The target was glycoprotein 24A from Dictyostelium discoideum, or possibly one domain of it: MVDLKITLVNEDGESTISGKGHPLPAPLIFPPIYIFRFTQYQTEGKLWDKNEFQIKSGKIEFDGEEYDIPESKGTWSKDDEENAIDVNLHLFRPPEKFFPKN

The starting binder was a nanobody of 122 residues: QVQLQESGGGLVQAGGSLRLSCAASGTTFNIILMGWYRQAPGKEREFVATIFLAGLTFYADSVKGRFTISRDNAKNTVYLQMNSLKPEDTAVYYCAVLVLERGTHYKLYEYWGQGTQVTVSS

Predicted structure:
Amino acid sequence: MVDLKITLVNEDGESTISGKGHPLPAPLIFPPIYIFRFTQYQTEGKLWDKNEFQIKSGKIEFDGEEYDIPESKGTWSKDDEENAIDVNLHLFRPPEKFFPKN
Amino acid sequence: QVQLQESGGGLVQAGGSLRLSCAASGTTFNIILMGWYRQAPGKEREFVATIFLAGLTFYADSVKGRFTISRDNAKNTVYLQMNSLKPEDTAVYYCAVLVLERGTHYKLYEYWGQGTQVTVSS
Repeated sequence: MVDLKITLVNEDGESTISGKGHPLPAPLIFPPIYIFRFTQYQTEGKLWDKNEFQIKSGKIEFDGEEYDIPESKGTWSKDDEENAIDVNLHLFRPPEKFFPKN
Repeated sequence: QVQLQESGGGLVQAGGSLRLSCAASGTTFNIILMGWYRQAPGKEREFVATIFLAGLTFYADSVKGRFTISRDNAKNTVYLQMNSLKPEDTAVYYCAVLVLERGTHYKLYEYWGQGTQVTVSS
């Protein structure tokens, strides 16, 4: 079952990560960096070959909602202790209801 | 629990440079991002720069090109190199970290240093 899907387009084409995941609460005092945690996932495309990436466009699909990602940038990192991956995206004014309360 | 200690503040002439350091100690393995914020008298605390564990950085427009954030992951220390300082950069500079706690529900915690004064004279 796929709870979360992120599609990103860059100079290398389209890349995706999908699976069991959810947004983390939005930080109140940091810049608009939003964190999407996956505990089970499949990846496609070359974007994930590097830990930092530019984004020409994209889409986030979560819980029946979707958000179109404008030109931006992001990173991913692995949490080896919990076997999880965090996808960290610079997003401009995503819907606040998209993210859980802290 | 994370403790933060800033250092490197002081008085400097306009056009000068300072380098701030912030060392994190305690339970540091869950830190996902470190940053710098500042507060001038009578003003709200404002964002200056942040850096993620993977190296992604963000800067406020007012400091872009003049300030550089970096980190030493082995020392859990973040640095702010401040060049071409202006009187408007005068403020108390605070280090902050964002910690992710795991469990049945994820929770983000913000930890703050005590601040270090930066004064830029004209």

We'll number each chain sequentially, without an antibody scheme. At the site, the nanobody's framework and CDR3 covered a largely nonpolar target loop, from Leu24 to Ile33. CDR2 lay against strands bearing the target's Lys73, Thr75 and Asn88, while CDR3 also reached an acidic cluster, Asp79, Glu81 and Glu82.

Every structure and outcome here was computed by comparing modelled interfaces, and none was measured. Each candidate was judged against the parent sequence, meaning the best design up to that point.

## Candidate 1: R102Y

We begin with R102Y. The binder's Arg102 formed salt bridges with all three residues of the acidic cluster, despite lying near the target's Arg37. Predicted binding was weaker. The variant could not be placed reliably, but losing the positive charge was a plausible cause.

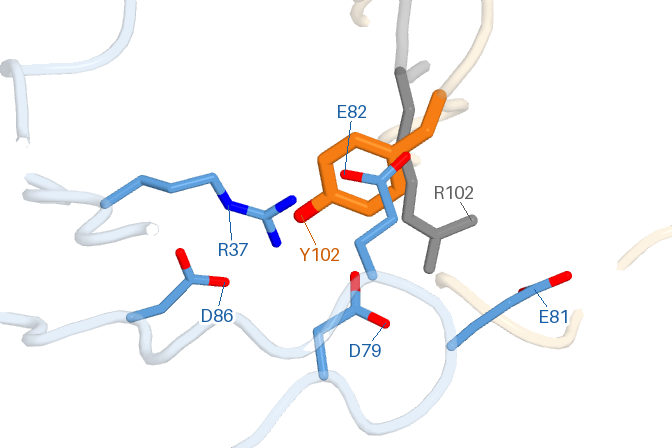
R102Y is laid onto the earlier pose, with the old side chain gray, the new one orange, and target residues including Arg37, Asp79, Glu81 and Glu82 blue. These views use one predicted model apiece and draw its polar contacts as dashes; the text counts only contacts that most of the models share.

## Candidate 2: N30Y and L56V

N30Y changed a CDR1 residue with no steady partner, and L56V shortened a CDR2 residue touching target Glu52, Gly74 and Thr75. The pair was predicted to improve binding and entered the parent sequence. Tyr30 now rested on target Asp79, and Val56 against Asn51, Glu52 and Thr75. Either change in packing could have helped.

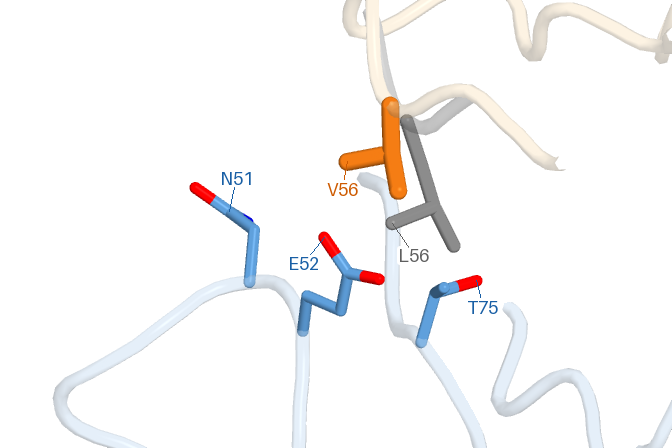
L56V is shown by target Asn51, Glu52 and Thr75, with the old binder laid onto the new pose.

## Candidate 3: Y30I and A96D

Y30I removed that ring from target Asp79, while A96D replaced a CDR3 alanine touching target Phe30. This candidate was predicted to bind worse. Its pose was uncertain, though a carboxylate beside a nonpolar ring could have been costly.

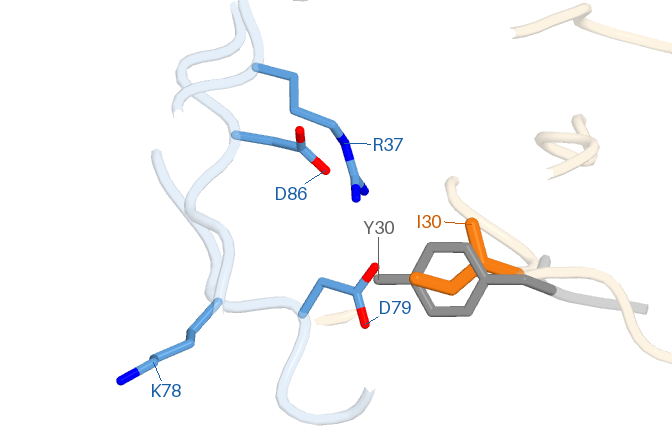
Y30I appears with target Arg37, Lys78, Asp79 and Asp86.

## Candidate 4: Y30I and L100V

Here Y30I, at the Asp79 contact, came with L100V, at a CDR3 leucine that grazed target Leu24 and Arg37. Predicted binding was weaker. Smaller side chains may have lost packing, but there was no dependable structure to confirm it.

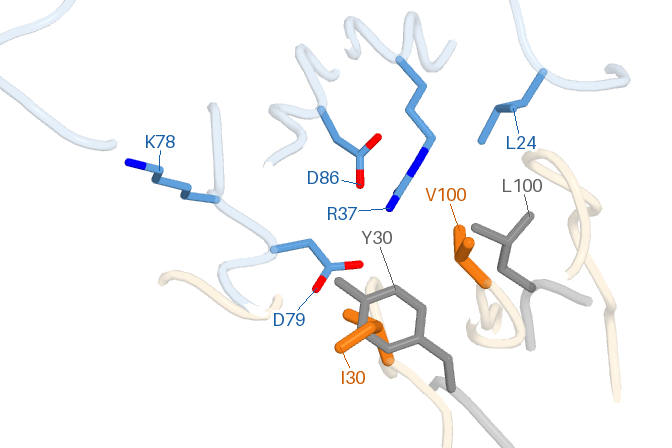
Y30I and L100V are shown with target residues including Leu24, Arg37 and Asp79.

## Candidate 5: Y106N

Y106N replaced a CDR3 tyrosine that lay against target His22, Leu24 and Arg37 and hydrogen-bonded to Glu82. It was predicted to be tolerated, with no real gain, and was not kept. Asn106 hydrogen-bonded to His22 and still touched Leu24, suggesting that the ring was dispensable.

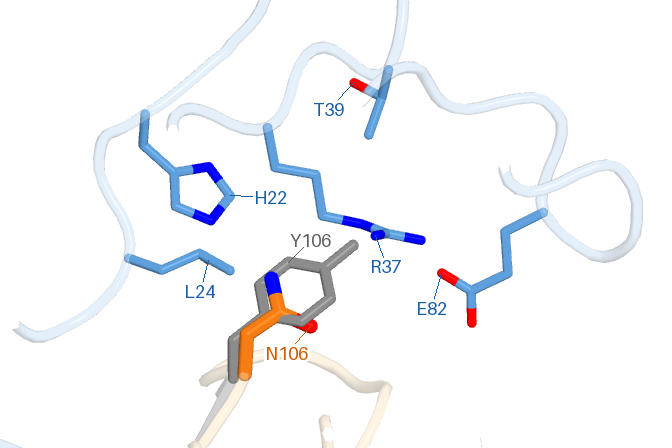
Y106N is drawn with target His22, Leu24, Arg37, Thr39 and Glu82.

## Candidate 6: F52Y and L108F

F52Y added a hydroxyl to a CDR2 ring on target Ile33 and Asn88, and L108F enlarged a CDR3 residue on target Leu24 and Pro25. Together they were predicted to impair binding. Both new residues kept the same partners, so the contacts did not explain the loss.

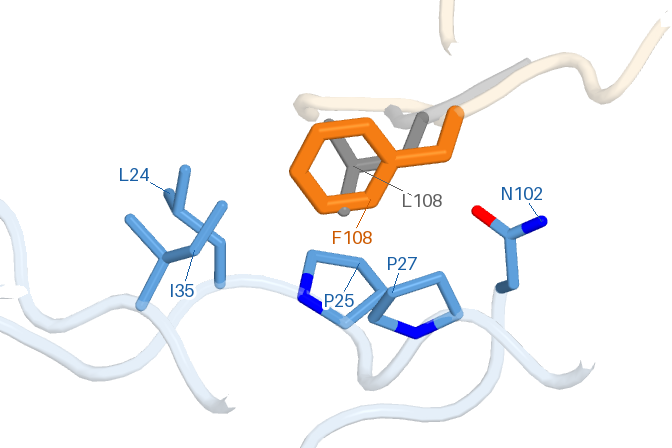
L108F appears among target Leu24, Pro25, Pro27, Ile35 and Asn102.

## Candidate 7: Y30G and L108D

Y30G removed the side chain touching target Asp79, and L108D put an acid where leucine had met target Leu24 and Pro25. Predicted binding was far weaker, and no trustworthy pose emerged. Charge against a nonpolar loop, a looser CDR1, or both may have been responsible.

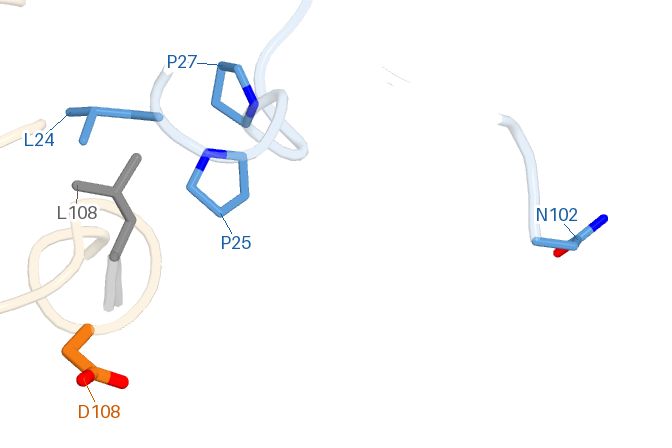
L108D is shown with target Leu24, Pro25, Pro27 and Asn102.

## Candidate 8: L53N

Back in CDR2, L53N replaced a leucine that only brushed target Lys78. The edit was predicted to be advantageous and was carried forward. Asn53 had no steady partner, but binder Phe52 gained target Thr75, and binder Ala54 gained Asn51. Contacts from binder Tyr37 to Phe30 and the Arg102 salt bridge to Glu82 were lost. Perhaps a polar residue suited this spot and let the loop settle.

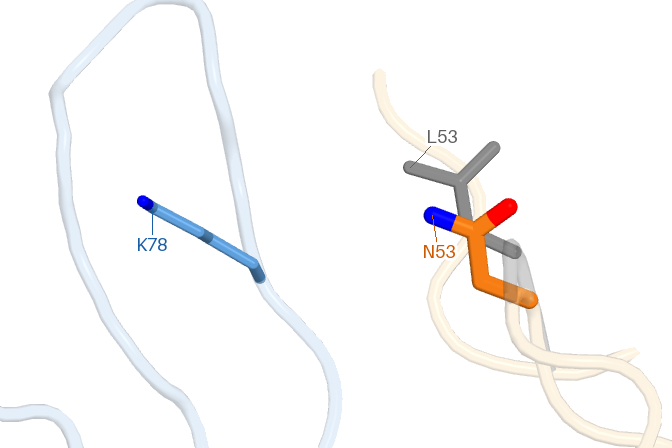
L53N is drawn beside target Lys78.

## Candidate 9: A54N and Y106P

A54N changed the alanine on target Asn51, while Y106P replaced the tyrosine contacting target His22, Leu24, Arg37 and Glu82. Predicted binding was stronger, and both joined the parent sequence. Asn54 hydrogen-bonded to target Thr75 and the Trp76 backbone and touched Ser77, while Pro106 retained His22 and Leu24. New hydrogen bonds or a stiffer CDR3 could have helped, but neither edit was tested alone.

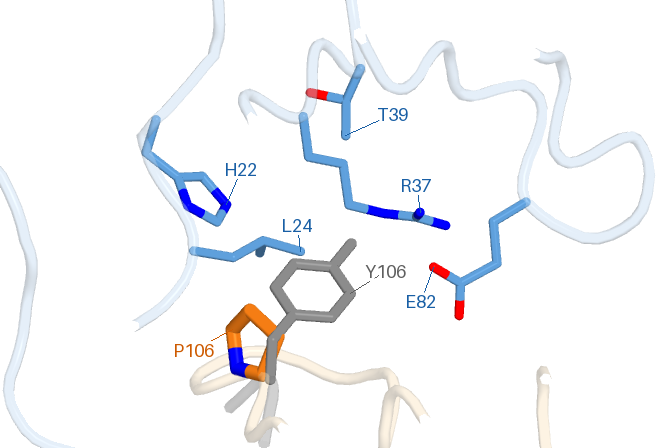
Y106P appears with target His22, Leu24, Arg37, Thr39 and Glu82.

## Candidate 10: T104D

T104D altered a CDR3 threonine with no consistent target contact. Predicted binding was essentially unchanged, so the parent sequence stood. The aspartate also found no partner, which probably explains why its charge mattered little.

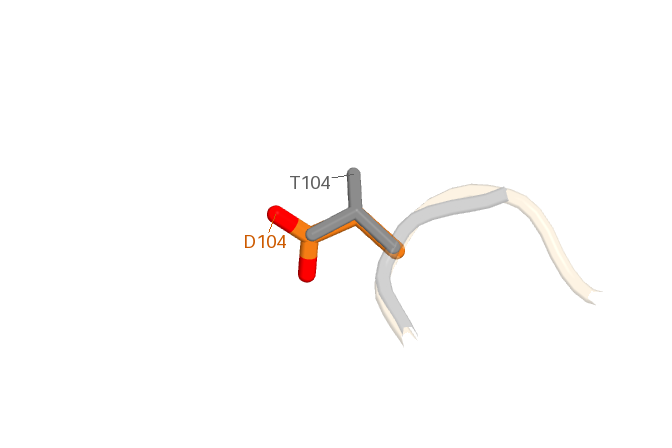
T104D is shown with no target residue close enough to draw.

## Candidate 11: R102N and E110L

R102N replaced the arginine bridging target Asp79 and Glu81. E110L replaced a CDR3 glutamate that lay along target Pro27 to Ile29 and hydrogen-bonded to the Leu28 and Ile29 backbone. The pair was predicted to be severely damaging. Asn102 of the binder touched only Glu82, and Leu110 only Pro27, so two polar anchors had apparently gone at once.

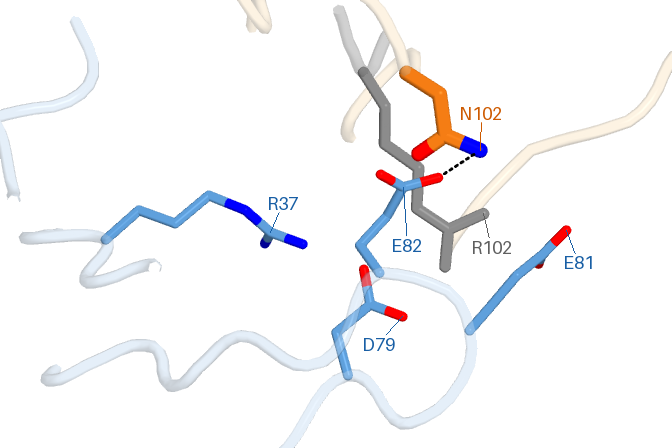
R102N is drawn with target Arg37, Asp79, Glu81 and Glu82.

## Candidate 12: F52S and N53T

F52S removed the ring on target Ile33, Thr75 and Asn88, and N53T changed an asparagine that by now hydrogen-bonded to target Ser77. This candidate was predicted to bind far worse. Ser52 just reached Ser77, Thr53 had no stable partner, and neighbouring Asn54 lost its hydrogen bonds. CDR2 seemed to have lost its seating, and new salt bridges elsewhere did not compensate.

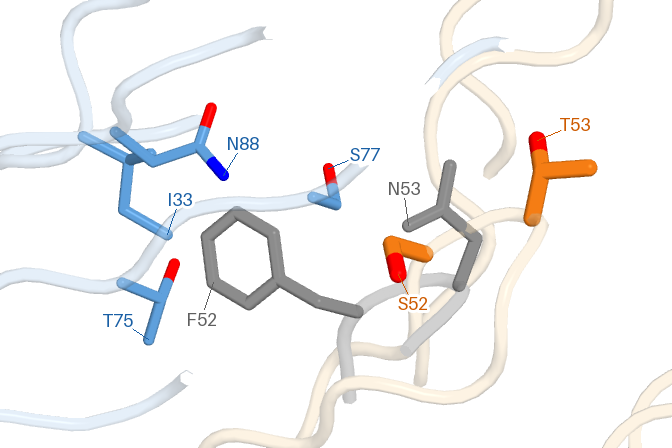
F52S and N53T appear with target Ile33, Thr75, Ser77 and Asn88.

## Candidate 13: R102S and L108G

R102S changed the arginine at the acidic cluster. L108G removed a leucine nestled among target Leu24, Pro25, Pro27 and Ile35, with a backbone hydrogen bond to target Asn102. Predicted binding was much weaker. Ser102 merely grazed Glu82, as Gly108 did Pro25, so lost charge pairing and lost nonpolar packing may both have contributed.

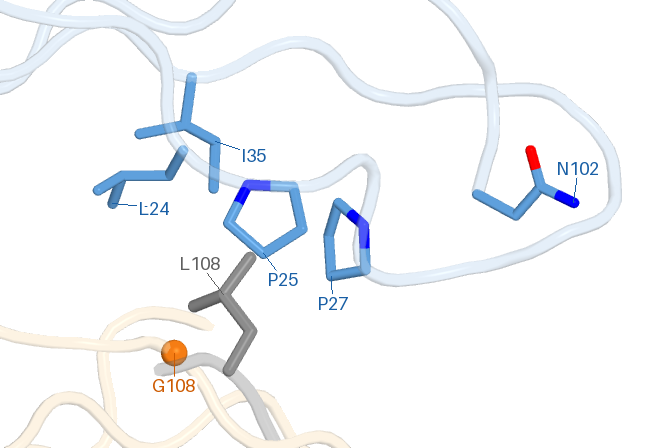
L108G is shown among target Leu24, Pro25, Pro27, Ile35 and Asn102.

## Candidate 14: Y30W and V56E

Y30W enlarged the ring on target Asp79, and V56E replaced the valine against target Asn51, Glu52 and Thr75. The edits were predicted to impair binding greatly. Trp30 kept its contact, while Glu56 gained a salt bridge to target Lys73 and a hydrogen bond to Thr75 but sat close to Glu52. Repulsion may have outweighed those gains, although the tryptophan could also have contributed.

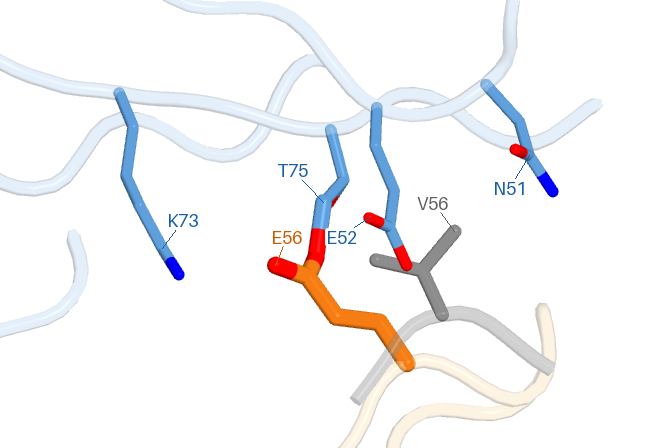
V56E is drawn with target Asn51, Glu52, Lys73 and Thr75.

## Candidate 15: R102L

R102L, on its own, exchanged the arginine paired with target Asp79 and Glu81 for a nonpolar residue. Predicted binding was far weaker. Leu102 still leaned on target Glu82 but made no salt bridges, suggesting that packing could not substitute for charge here.

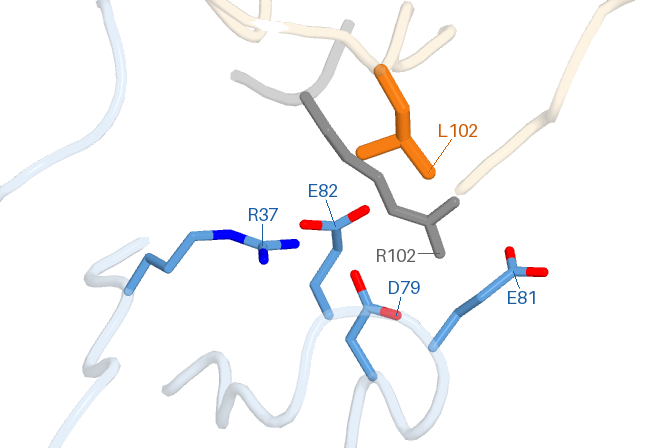
R102L appears beside target Arg37, Asp79, Glu81 and Glu82.

## Candidate 16: L98I and R102N

L98I reshaped a CDR3 residue on target Pro27 and Ile29, while R102N replaced the arginine at the acidic cluster. The candidate was predicted to bind much worse. Ile98 lost Pro27, and binder Asn102 hydrogen-bonded to target Arg37 but formed no salt bridges. The missing charge probably mattered, though the isoleucine's share was unknown.

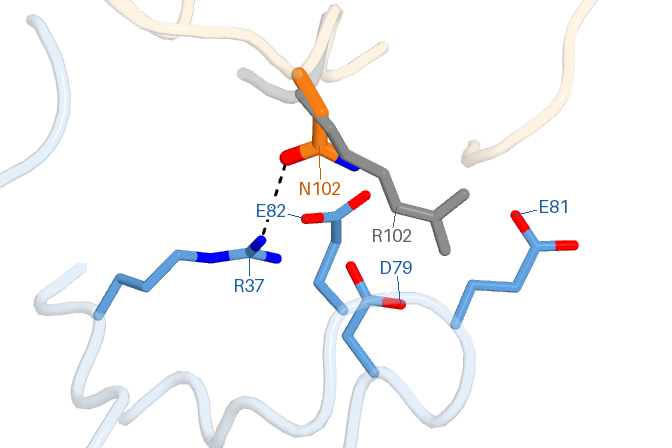
R102N is shown near target Arg37, Asp79, Glu81 and Glu82.

## Candidate 17: K107R

K107R changed a CDR3 lysine that skimmed target Asn102. It was predicted to be tolerated, without benefit, and was not adopted. Arg107 made the same glancing contact, consistent with a conservative swap at the interface's edge.

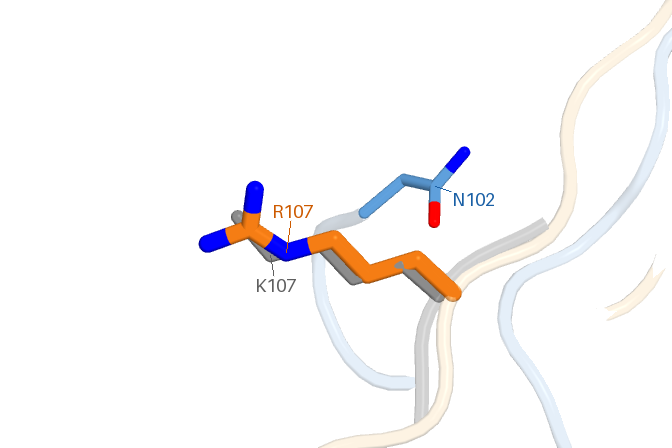
K107R is drawn beside target Asn102.

## Candidate 18: F52L and R102S

F52L replaced the ring on target Ile33, Thr75 and Asn88, and R102S the arginine bridging target Asp79 and Glu81. The combination was predicted to be highly damaging. No reliable pose was found, but the result fitted the earlier losses involving these positions.

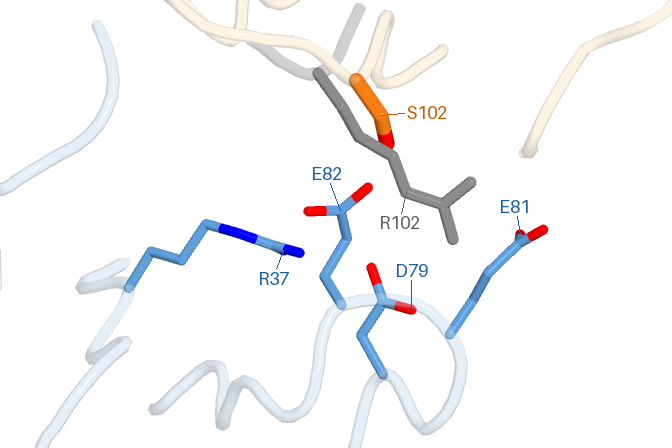
R102S appears with target Arg37, Asp79, Glu81 and Glu82.

## The design and its lessons

The best design was candidate 9, which carried N30Y, L53N, A54N, L56V and Y106P. Its interface was modelled confidently, and it was predicted to bind far better than the start.

Here is its sequence: QVQLQESGGGLVQAGGSLRLSCAASGTTFYIILMGWYRQAPGKEREFVATIFNNGVTFYADSVKGRFTISRDNAKNTVYLQMNSLKPEDTAVYYCAVLVLERGTHPKLYEYWGQGTQVTVSS

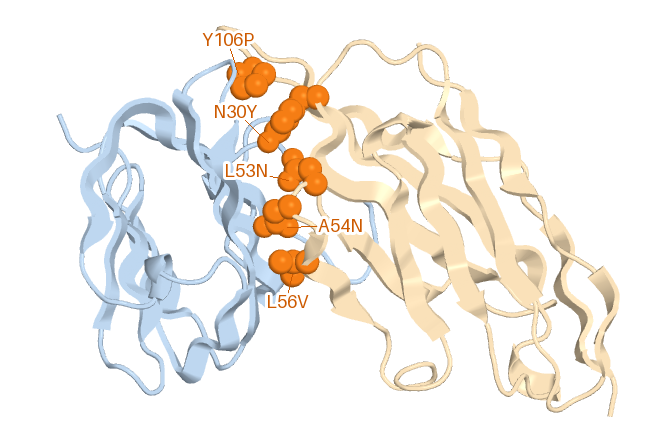
The whole final complex shows the target in pale blue, the binder in pale orange, and the side chains that differ from the start as orange spheres.

So what did this target want? Most clearly, the predictions favored arginine at binder position 102, facing target Asp79 and Glu81. Every candidate that replaced it fell behind, including both single edits. Along the target's nonpolar loop, they favored leucines at binder positions 98 and 108, with Glu110 reaching the backbone, although that evidence came from paired edits. Framework Tyr37 and Phe47 also covered this loop but were never varied.

Against the strands, the predictions favored binder Phe52, asparagine over leucine at 53 and, as parts of pairs, a hydrogen-bonding Asn54, a compact Val56 and Tyr30. Binder positions 104, 106 and 107 accepted the changes tried. The predictions argued against shrinking the large contact residues, and against placing acids beside the target's nonpolar loop or its Glu52.